# Mutating an antibody Fv against a transcription elongation factor

The target was a transcription elongation factor, or possibly one domain of it. The antibody's site covered a helix and neighbouring loops.

Target sequence: MGGRKRKKVVKRVPKRLPTVFSCPECGGKAVRIDIDREAGTARVKCGRCKLEALIPISSIESAVDAYGKFIDDYYGGGKFIVQRKAAQTS

Starting Fv: VH: EVQLVQSGAEVKKPGSSVKVSCKASGGTFNNLDISWVRQAPGQGLEWMGGIKSVVDTTNYAQKFQGRVTITADESTSTAYMELSSLRSEDTAVYYCARLGISLVGGHSWGQGTLVTVSS VL: NFMLTQPHSVSESPGKTVTISCTRSSGSIGDYDVYWYQQRPGSAPTTVIYRKSERASGVPDRFSGSIDSSSNSASLTISGLKTEDEADYYCQSYDMSTKGYVFGGGTKLTVL

Co-folded model of the target and the binder:
Amino acid sequence: MGGRKRKKVVKRVPKRLPTVFSCPECGGKAVRIDIDREAGTARVKCGRCKLEALIPISSIESAVDAYGKFIDDYYGGGKFIVQRKAAQTS
Amino acid sequence: EVQLVQSGAEVKKPGSSVKVSCKASGGTFNNLDISWVRQAPGQGLEWMGGIKSVVDTTNYAQKFQGRVTITADESTSTAYMELSSLRSEDTAVYYCARLGISLVGGHSWGQGTLVTVSS
Amino acid sequence: NFMLTQPHSVSESPGKTVTISCTRSSGSIGDYDVYWYQQRPGSAPTTVIYRKSERASGVPDRFSGSIDSSSNSASLTISGLKTEDEADYYCQSYDMSTKGYVFGGGTKLTVL
Repeated sequence: MGGRKRKKVVKRVPKRLPTVFSCPECGGKAVRIDIDREAGTARVKCGRCKLEALIPISSIESAVDAYGKFIDDYYGGGKFIVQRKAAQTS
Repeated sequence: EVQLVQSGAEVKKPGSSVKVSCKASGGTFNNLDISWVRQAPGQGLEWMGGIKSVVDTTNYAQKFQGRVTITADESTSTAYMELSSLRSEDTAVYYCARLGISLVGGHSWGQGTLVTVSS
Repeated sequence: NFMLTQPHSVSESPGKTVTISCTRSSGSIGDYDVYWYQQRPGSAPTTVIYRKSERASGVPDRFSGSIDSSSNSASLTISGLKTEDEADYYCQSYDMSTKGYVFGGGTKLTVL
């Protein structure tokens, strides 16, 4: 049973939490969320289209919770959006 | 400009189902966020539901919960609305539309699909 | 889970100004975007106002949108009315409870 084979690492896979999210504005997987526990806010920013929001969060809310709130806000009118391009019609 | 093109008019009997398609083409867009809005003859616009494909969620108006199914096929840029258990009151023009704010594609309305439900 | 209420019809002469109201039954109208759509007979709707007050591309500046928090309403104002403005007008806003949209009942604008 000698020799080196292509190694398949078998380890316990941690629960994968997204670090980059989809942008509802441009569709890119470029949204990152910075939690500021001291301010009670999450900064949501798309690295592609530069959409940016400051989302109020509770002390127990995660980046995924903040993203859900951001998505709800985005479709509702963007009350917490601080940087955004104007919409266009066809 | 993003264009939404819907399938053709349909005549259905009460109790049957209808499935309307909505293909997005042209212009520049990176998402398939599509709402379905109906308009009965002489009546106003009524939101039925929508799919937000980028975030993989679908929402329905309470009136249509249980009778409407909205799906999308990203590979063909096509959304679908299926309405089951049709009644004469479901006779309407059915529109697909992009109703949210988008930097890519903007608002668009399909041309409408007349669905007539008659015995 | 709210309603948007519009007058059923309004009429005014060419060259004059008309205002179409859109009153939200619950929750603050200012917390959400309000869109305005124009629909001519036999045609699909087209967007005239985004996000409370932004005109869509190609829409004349005689169309304007506004919000009045005290009456919890949005307004579409059309000045310098032209016969081509004769259409149905709908307001639309977001409903957080359904994560979807609500349309007003529509207003028929007649230009006499």

All structures and binding outcomes here were predicted by computer rather than measured. H: and L: mark heavy- and light-chain residues, unprefixed residues belong to the target, and numbering is sequential along each chain.

Initially, the Fv touched I71, D72 and Y74 to G76 in the helix, the loop from P24 to G27, and later residues including K79 and R84. Each variant was made from the parent sequence, meaning the best design so far.

1. The variant carrying H:N30S, H:I101L and L:K99Y was predicted to bind far more weakly than the starting Fv. In the parent, H:N30 hydrogen-bonded to the C26 backbone, H:I101 rested against R84, and L:K99 formed a salt bridge with D72. No reliable pose emerged, but tyrosine's inability to replace that charge pair may have contributed.

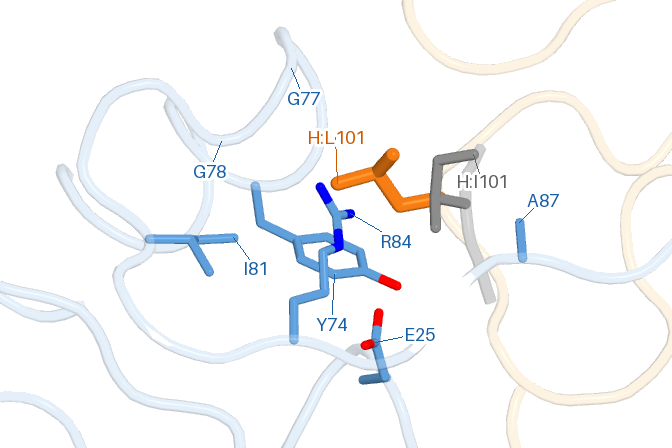
H:I101L on the parent pose near Y74 and R84, with the old side chain gray, the new one orange and target residues blue. The close-ups each come from a single predicted structure, whose polar contacts are dashed; the discussion ignores those that don't recur across predictions.

2. Combining H:D33I, H:L103Y and H:G105T also gave much weaker predicted binding. H:D33 had hydrogen-bonded to Y75, H:L103 had touched E25, and H:G105 had no stable contact. Isoleucine cannot supply a side-chain hydrogen bond, a plausible cost, although the variant's pose was uncertain.

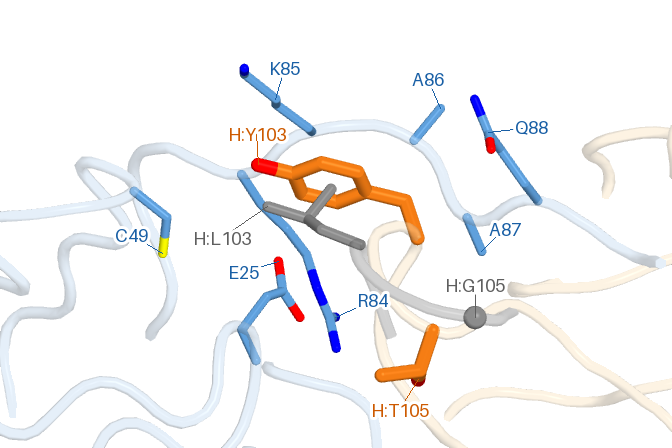
H:L103Y and H:G105T on the parent pose near E25, R84 and A87.

3. With H:K52R and L:M96S, the Fv was predicted to bind more tightly, and this became the parent sequence. In CDR-H2, arginine lay against Y75 as lysine had, while the CDR-L3 serine only grazed D72. The pose shifted, bringing L:Y94 against D72. Arginine's flat guanidinium may suit the aromatic ring, or the smaller serine may have made room; neither was tested alone.

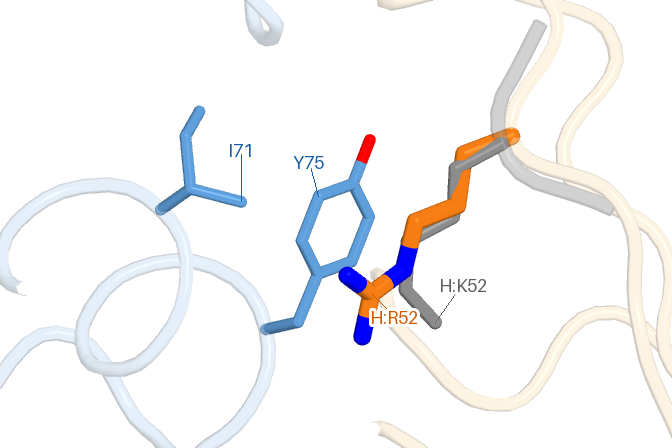
H:K52R beside I71 and Y75.

4. Predicted binding fell sharply with H:D33Y, H:V55W and L:G30Q. The original residues had, respectively, hydrogen-bonded to Y75, leaned on P24 and brushed K79. Every replacement was larger, suggesting crowding, though there was no dependable pose to confirm it.

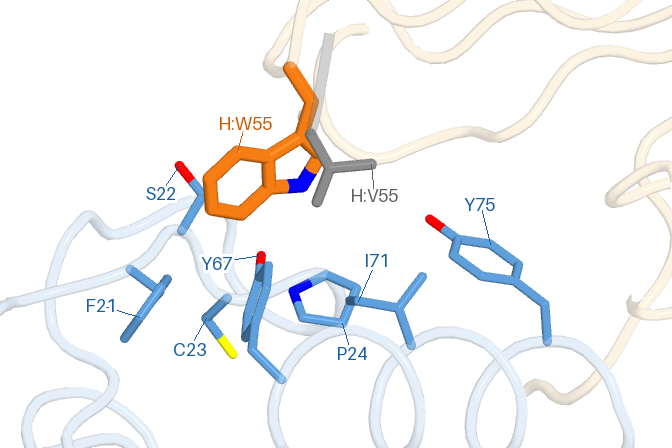
H:V55W on the parent pose among P24, Y67, I71 and Y75.

5. The pair H:R52P and L:Y94G was predicted to bind far more weakly. Both parent side chains had contacted Y75, and L:Y94 had also covered G76 and hydrogen-bonded to D72. The variant could not be placed confidently, but proline and glycine probably removed much of the surface around Y75.

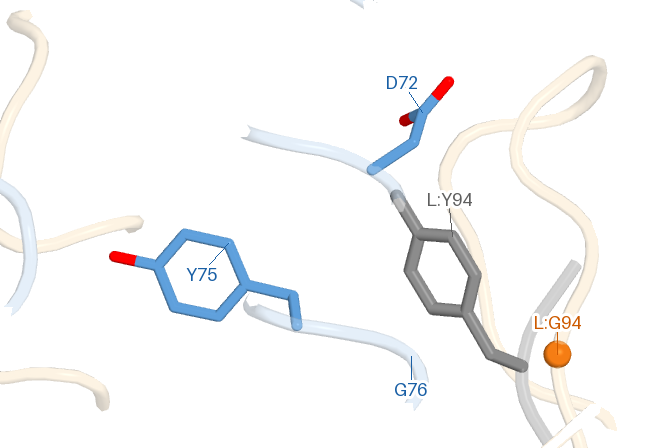
L:Y94G on the parent pose beside D72, Y75 and G76.

6. Two CDR-L3 mutations, L:Y94M and L:Y101M, greatly weakened predicted binding. These tyrosines had hydrogen-bonded to D72 and the Y75 backbone, respectively. The new contacts were unresolved; methionine offers neither a ring nor a hydroxyl, so hydrophobicity alone seemed insufficient.

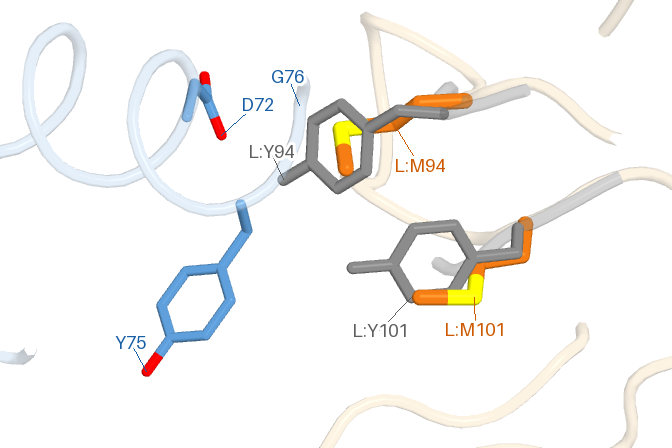
L:Y94M and L:Y101M on the parent pose with D72, Y75 and G76.

7. Much weaker binding was predicted for H:D33Y, H:G100V and L:Y94N. The mutations replaced hydrogen-bond partners of Y75 and D72 and added a branched side chain where CDR-H3 skimmed Y74 and Y75. Without a trustworthy pose, poor fit against the helix remained an inference.

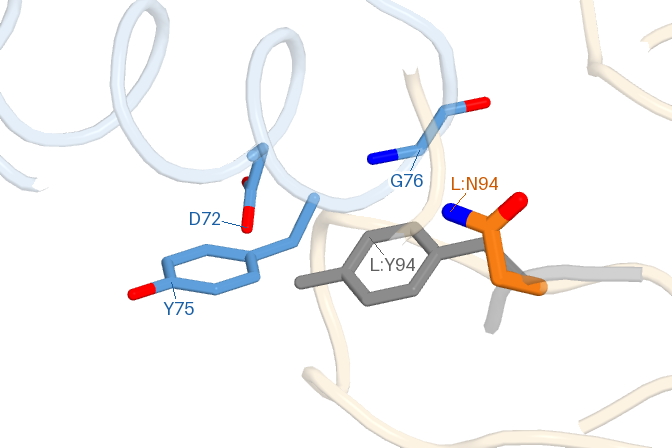
L:Y94N on the parent pose facing D72, Y75 and G76.

8. The variant with H:R52D and H:V104L was predicted to bind far more weakly. H:R52 had lain against Y75, whereas H:V104 only brushed E25, R84 and Q88. A short, negative aspartate may cover the ring poorly, but the pose was too uncertain to tell.

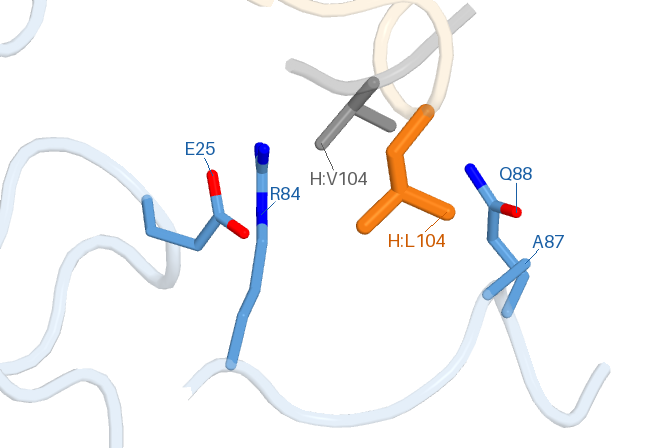
H:V104L on the parent pose near E25, R84 and Q88.

9. Introducing H:V55T and L:K99N weakened predicted binding. In a shifted pose, H:T55 met Y67 and I71 instead of P24, and L:N99 made no lasting contact. D72 lost both its salt bridge to L:K99 and its hydrogen bond to L:Y94, while heavy-chain contacts with C26 and G27 disappeared. New contacts, including a bridge from H:R52 to D72, apparently did not compensate.

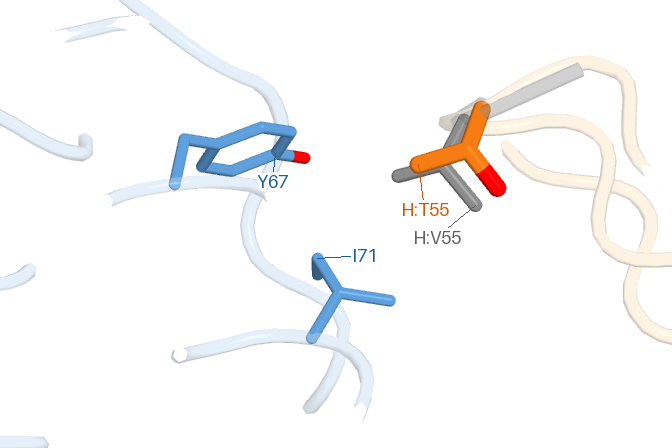
H:V55T near Y67 and I71, with the parent overlaid on the new pose.

10. Together, H:N30F, L:D33N and L:Y94G caused a large drop in predicted binding. H:N30 had touched C26, and L:D33 had bonded to G76 through its backbone, which asparagine could in principle retain. Removing the L:Y94 ring from the helix was a likely cost, though no convincing pose was obtained.

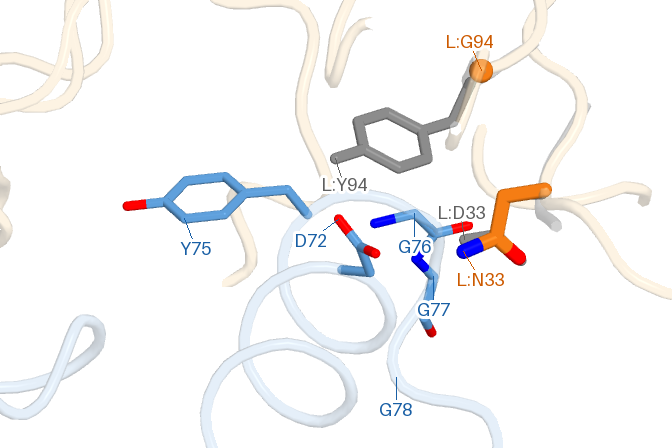
L:Y94G and L:D33N on the parent pose along D72, Y75, G76 and G77.

11. The combination of H:R52F, H:S102G and L:D33G was predicted to bind more tightly and became the parent sequence. Phenylalanine kept the Y75 contact, and H:V54 gained one with P24. L:G33 retained the backbone bond to G76 but no longer touched G77, while H:G102 skimmed Y74 and R84. The glycines may have helped their loops settle against the target, although individual contributions could not be separated.

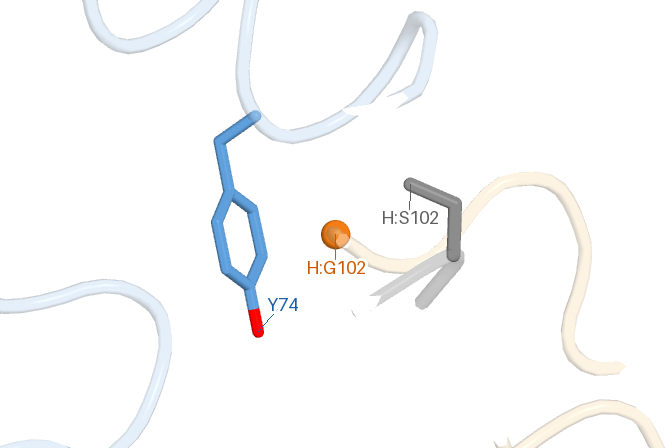
H:S102G near Y74, with the parent overlaid on the new pose.

12. With L:Y32R and L:Y94H, the Fv was predicted to bind more weakly than its new parent. L:R32 gained a salt bridge and a hydrogen bond with D72. Histidine stayed against Y75 and G76 but lost D72, and L:Y101 lost its bond to the Y75 backbone. The added charge pairing seemed not to make up for the disrupted tyrosine network.

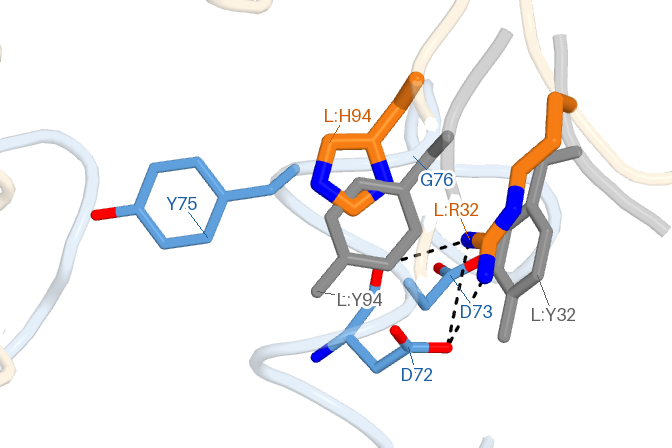
L:Y94H and L:Y32R around D72, Y75 and G76.

13. H:V55I, L:Y32W and L:Y94R made predicted binding far weaker. H:V55 had contacted I71, and both tyrosines had lain against D72 and G76. Bulkier or charged replacements may have fitted this surface badly, but their placement was unreliable.

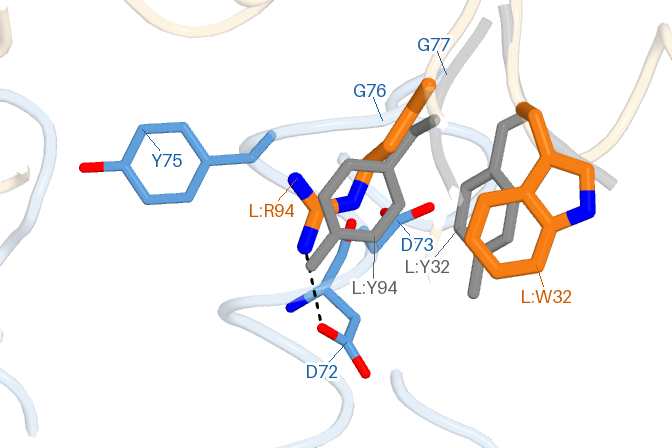
L:Y94R and L:Y32W near D72, Y75 and G76.

14. The CDR-L1 pair L:G33H and L:Y35L was predicted to bind much more weakly. Histidine kept the backbone bond to G76 and touched G77, while leucine lost the tyrosine's faint G77 contact. The pose moved, and L:Y101 lost its bond to Y75, though L:R51 gained a salt bridge with E25. These mixed changes did not readily explain so large a drop.

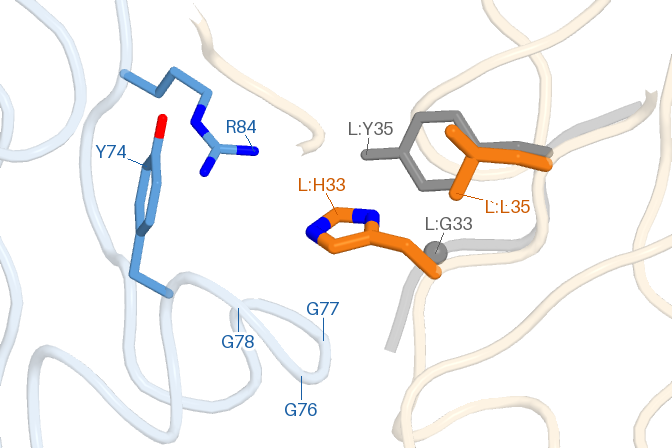
L:G33H and L:Y35L near G76 and G77, with the parent overlaid on the new pose.

15. Tighter binding was predicted for H:F52R with L:K52D, and both were carried forward. The restored arginine still lay against Y75. In CDR-L2, aspartate formed a salt bridge with K79 where lysine had made no stable contact, suggesting a benefit from complementary charge, though it was not tested alone. Elsewhere, H:N31 and H:G100 gained bonds to the E25 and G77 backbones, while H:V54 and H:V55 lost contacts.

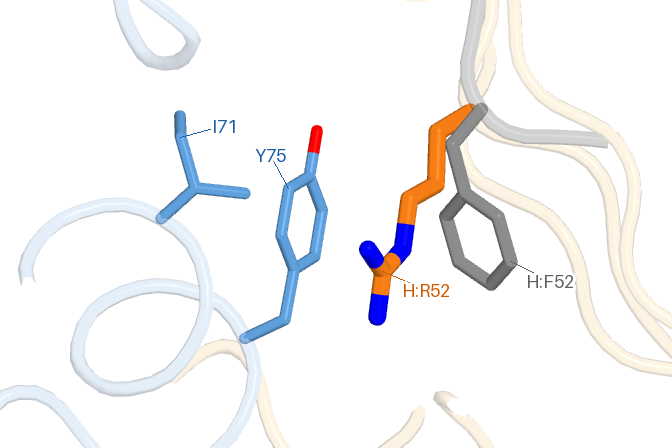
H:F52R beside I71 and Y75.

16. H:G102S and H:L103P left predicted binding essentially unchanged, so the parent sequence was kept. Serine preserved the backbone bond to R84, while proline gave up leucine's contacts with L51 and Y74. The bonds from H:N31 to E25 and H:G100 to G77 also vanished. Why these losses cost so little was unclear.

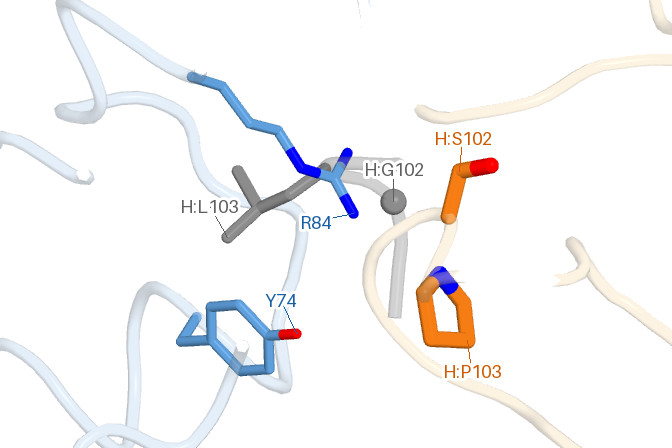
H:L103P and H:G102S near Y74 and R84, with the parent overlaid on the new pose.

The best design was variant 15, predicted to bind far more tightly than the starting Fv, with a confidently modelled interface. It carried H:K52R, H:S102G, L:D33G, L:K52D and L:M96S.

Final Fv: VH: EVQLVQSGAEVKKPGSSVKVSCKASGGTFNNLDISWVRQAPGQGLEWMGGIRSVVDTTNYAQKFQGRVTITADESTSTAYMELSSLRSEDTAVYYCARLGIGLVGGHSWGQGTLVTVSS VL: NFMLTQPHSVSESPGKTVTISCTRSSGSIGDYGVYWYQQRPGSAPTTVIYRDSERASGVPDRFSGSIDSSSNSASLTISGLKTEDEADYYCQSYDSSTKGYVFGGGTKLTVL

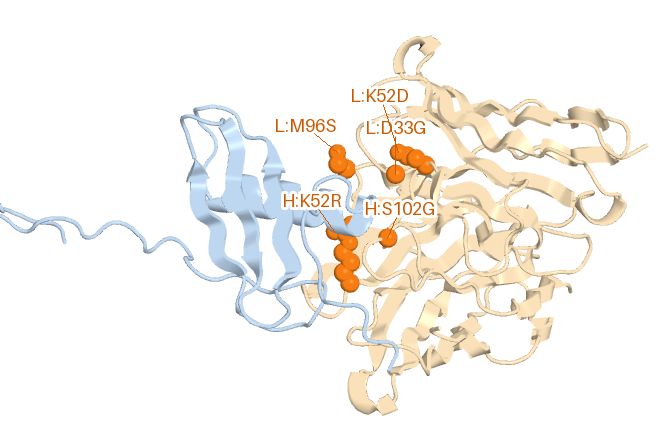
The final complex, with the target pale blue, the Fv pale orange and side chains differing from the start as orange spheres.

Overall, the predictions favored a binder that enclosed the end of the helix from D72 to G76. At Y75, they favored a small hydrogen-bonding partner, H:D33, and a flat group at H:52, either arginine or phenylalanine. Light-chain tyrosines L:Y32, L:Y94 and L:Y101 supplied packing and hydrogen bonds, while glycine at L:33 sufficed for the backbone bond to G76. Around this core, opposite charges paired L:K99 with D72 and L:D52 with K79, and the polar H:N30 and H:N31 met the loop from P24 to C26. H:102 and H:103 appeared to tolerate some change.

The predictions argued against replacing L:Y94, removing the charge at L:99, adding bulk at H:33 or L:33, and placing proline or aspartate at H:52. Because mutations always came in groups, these preferences remained inferences, with the most consistent support for keeping tyrosine at L:94.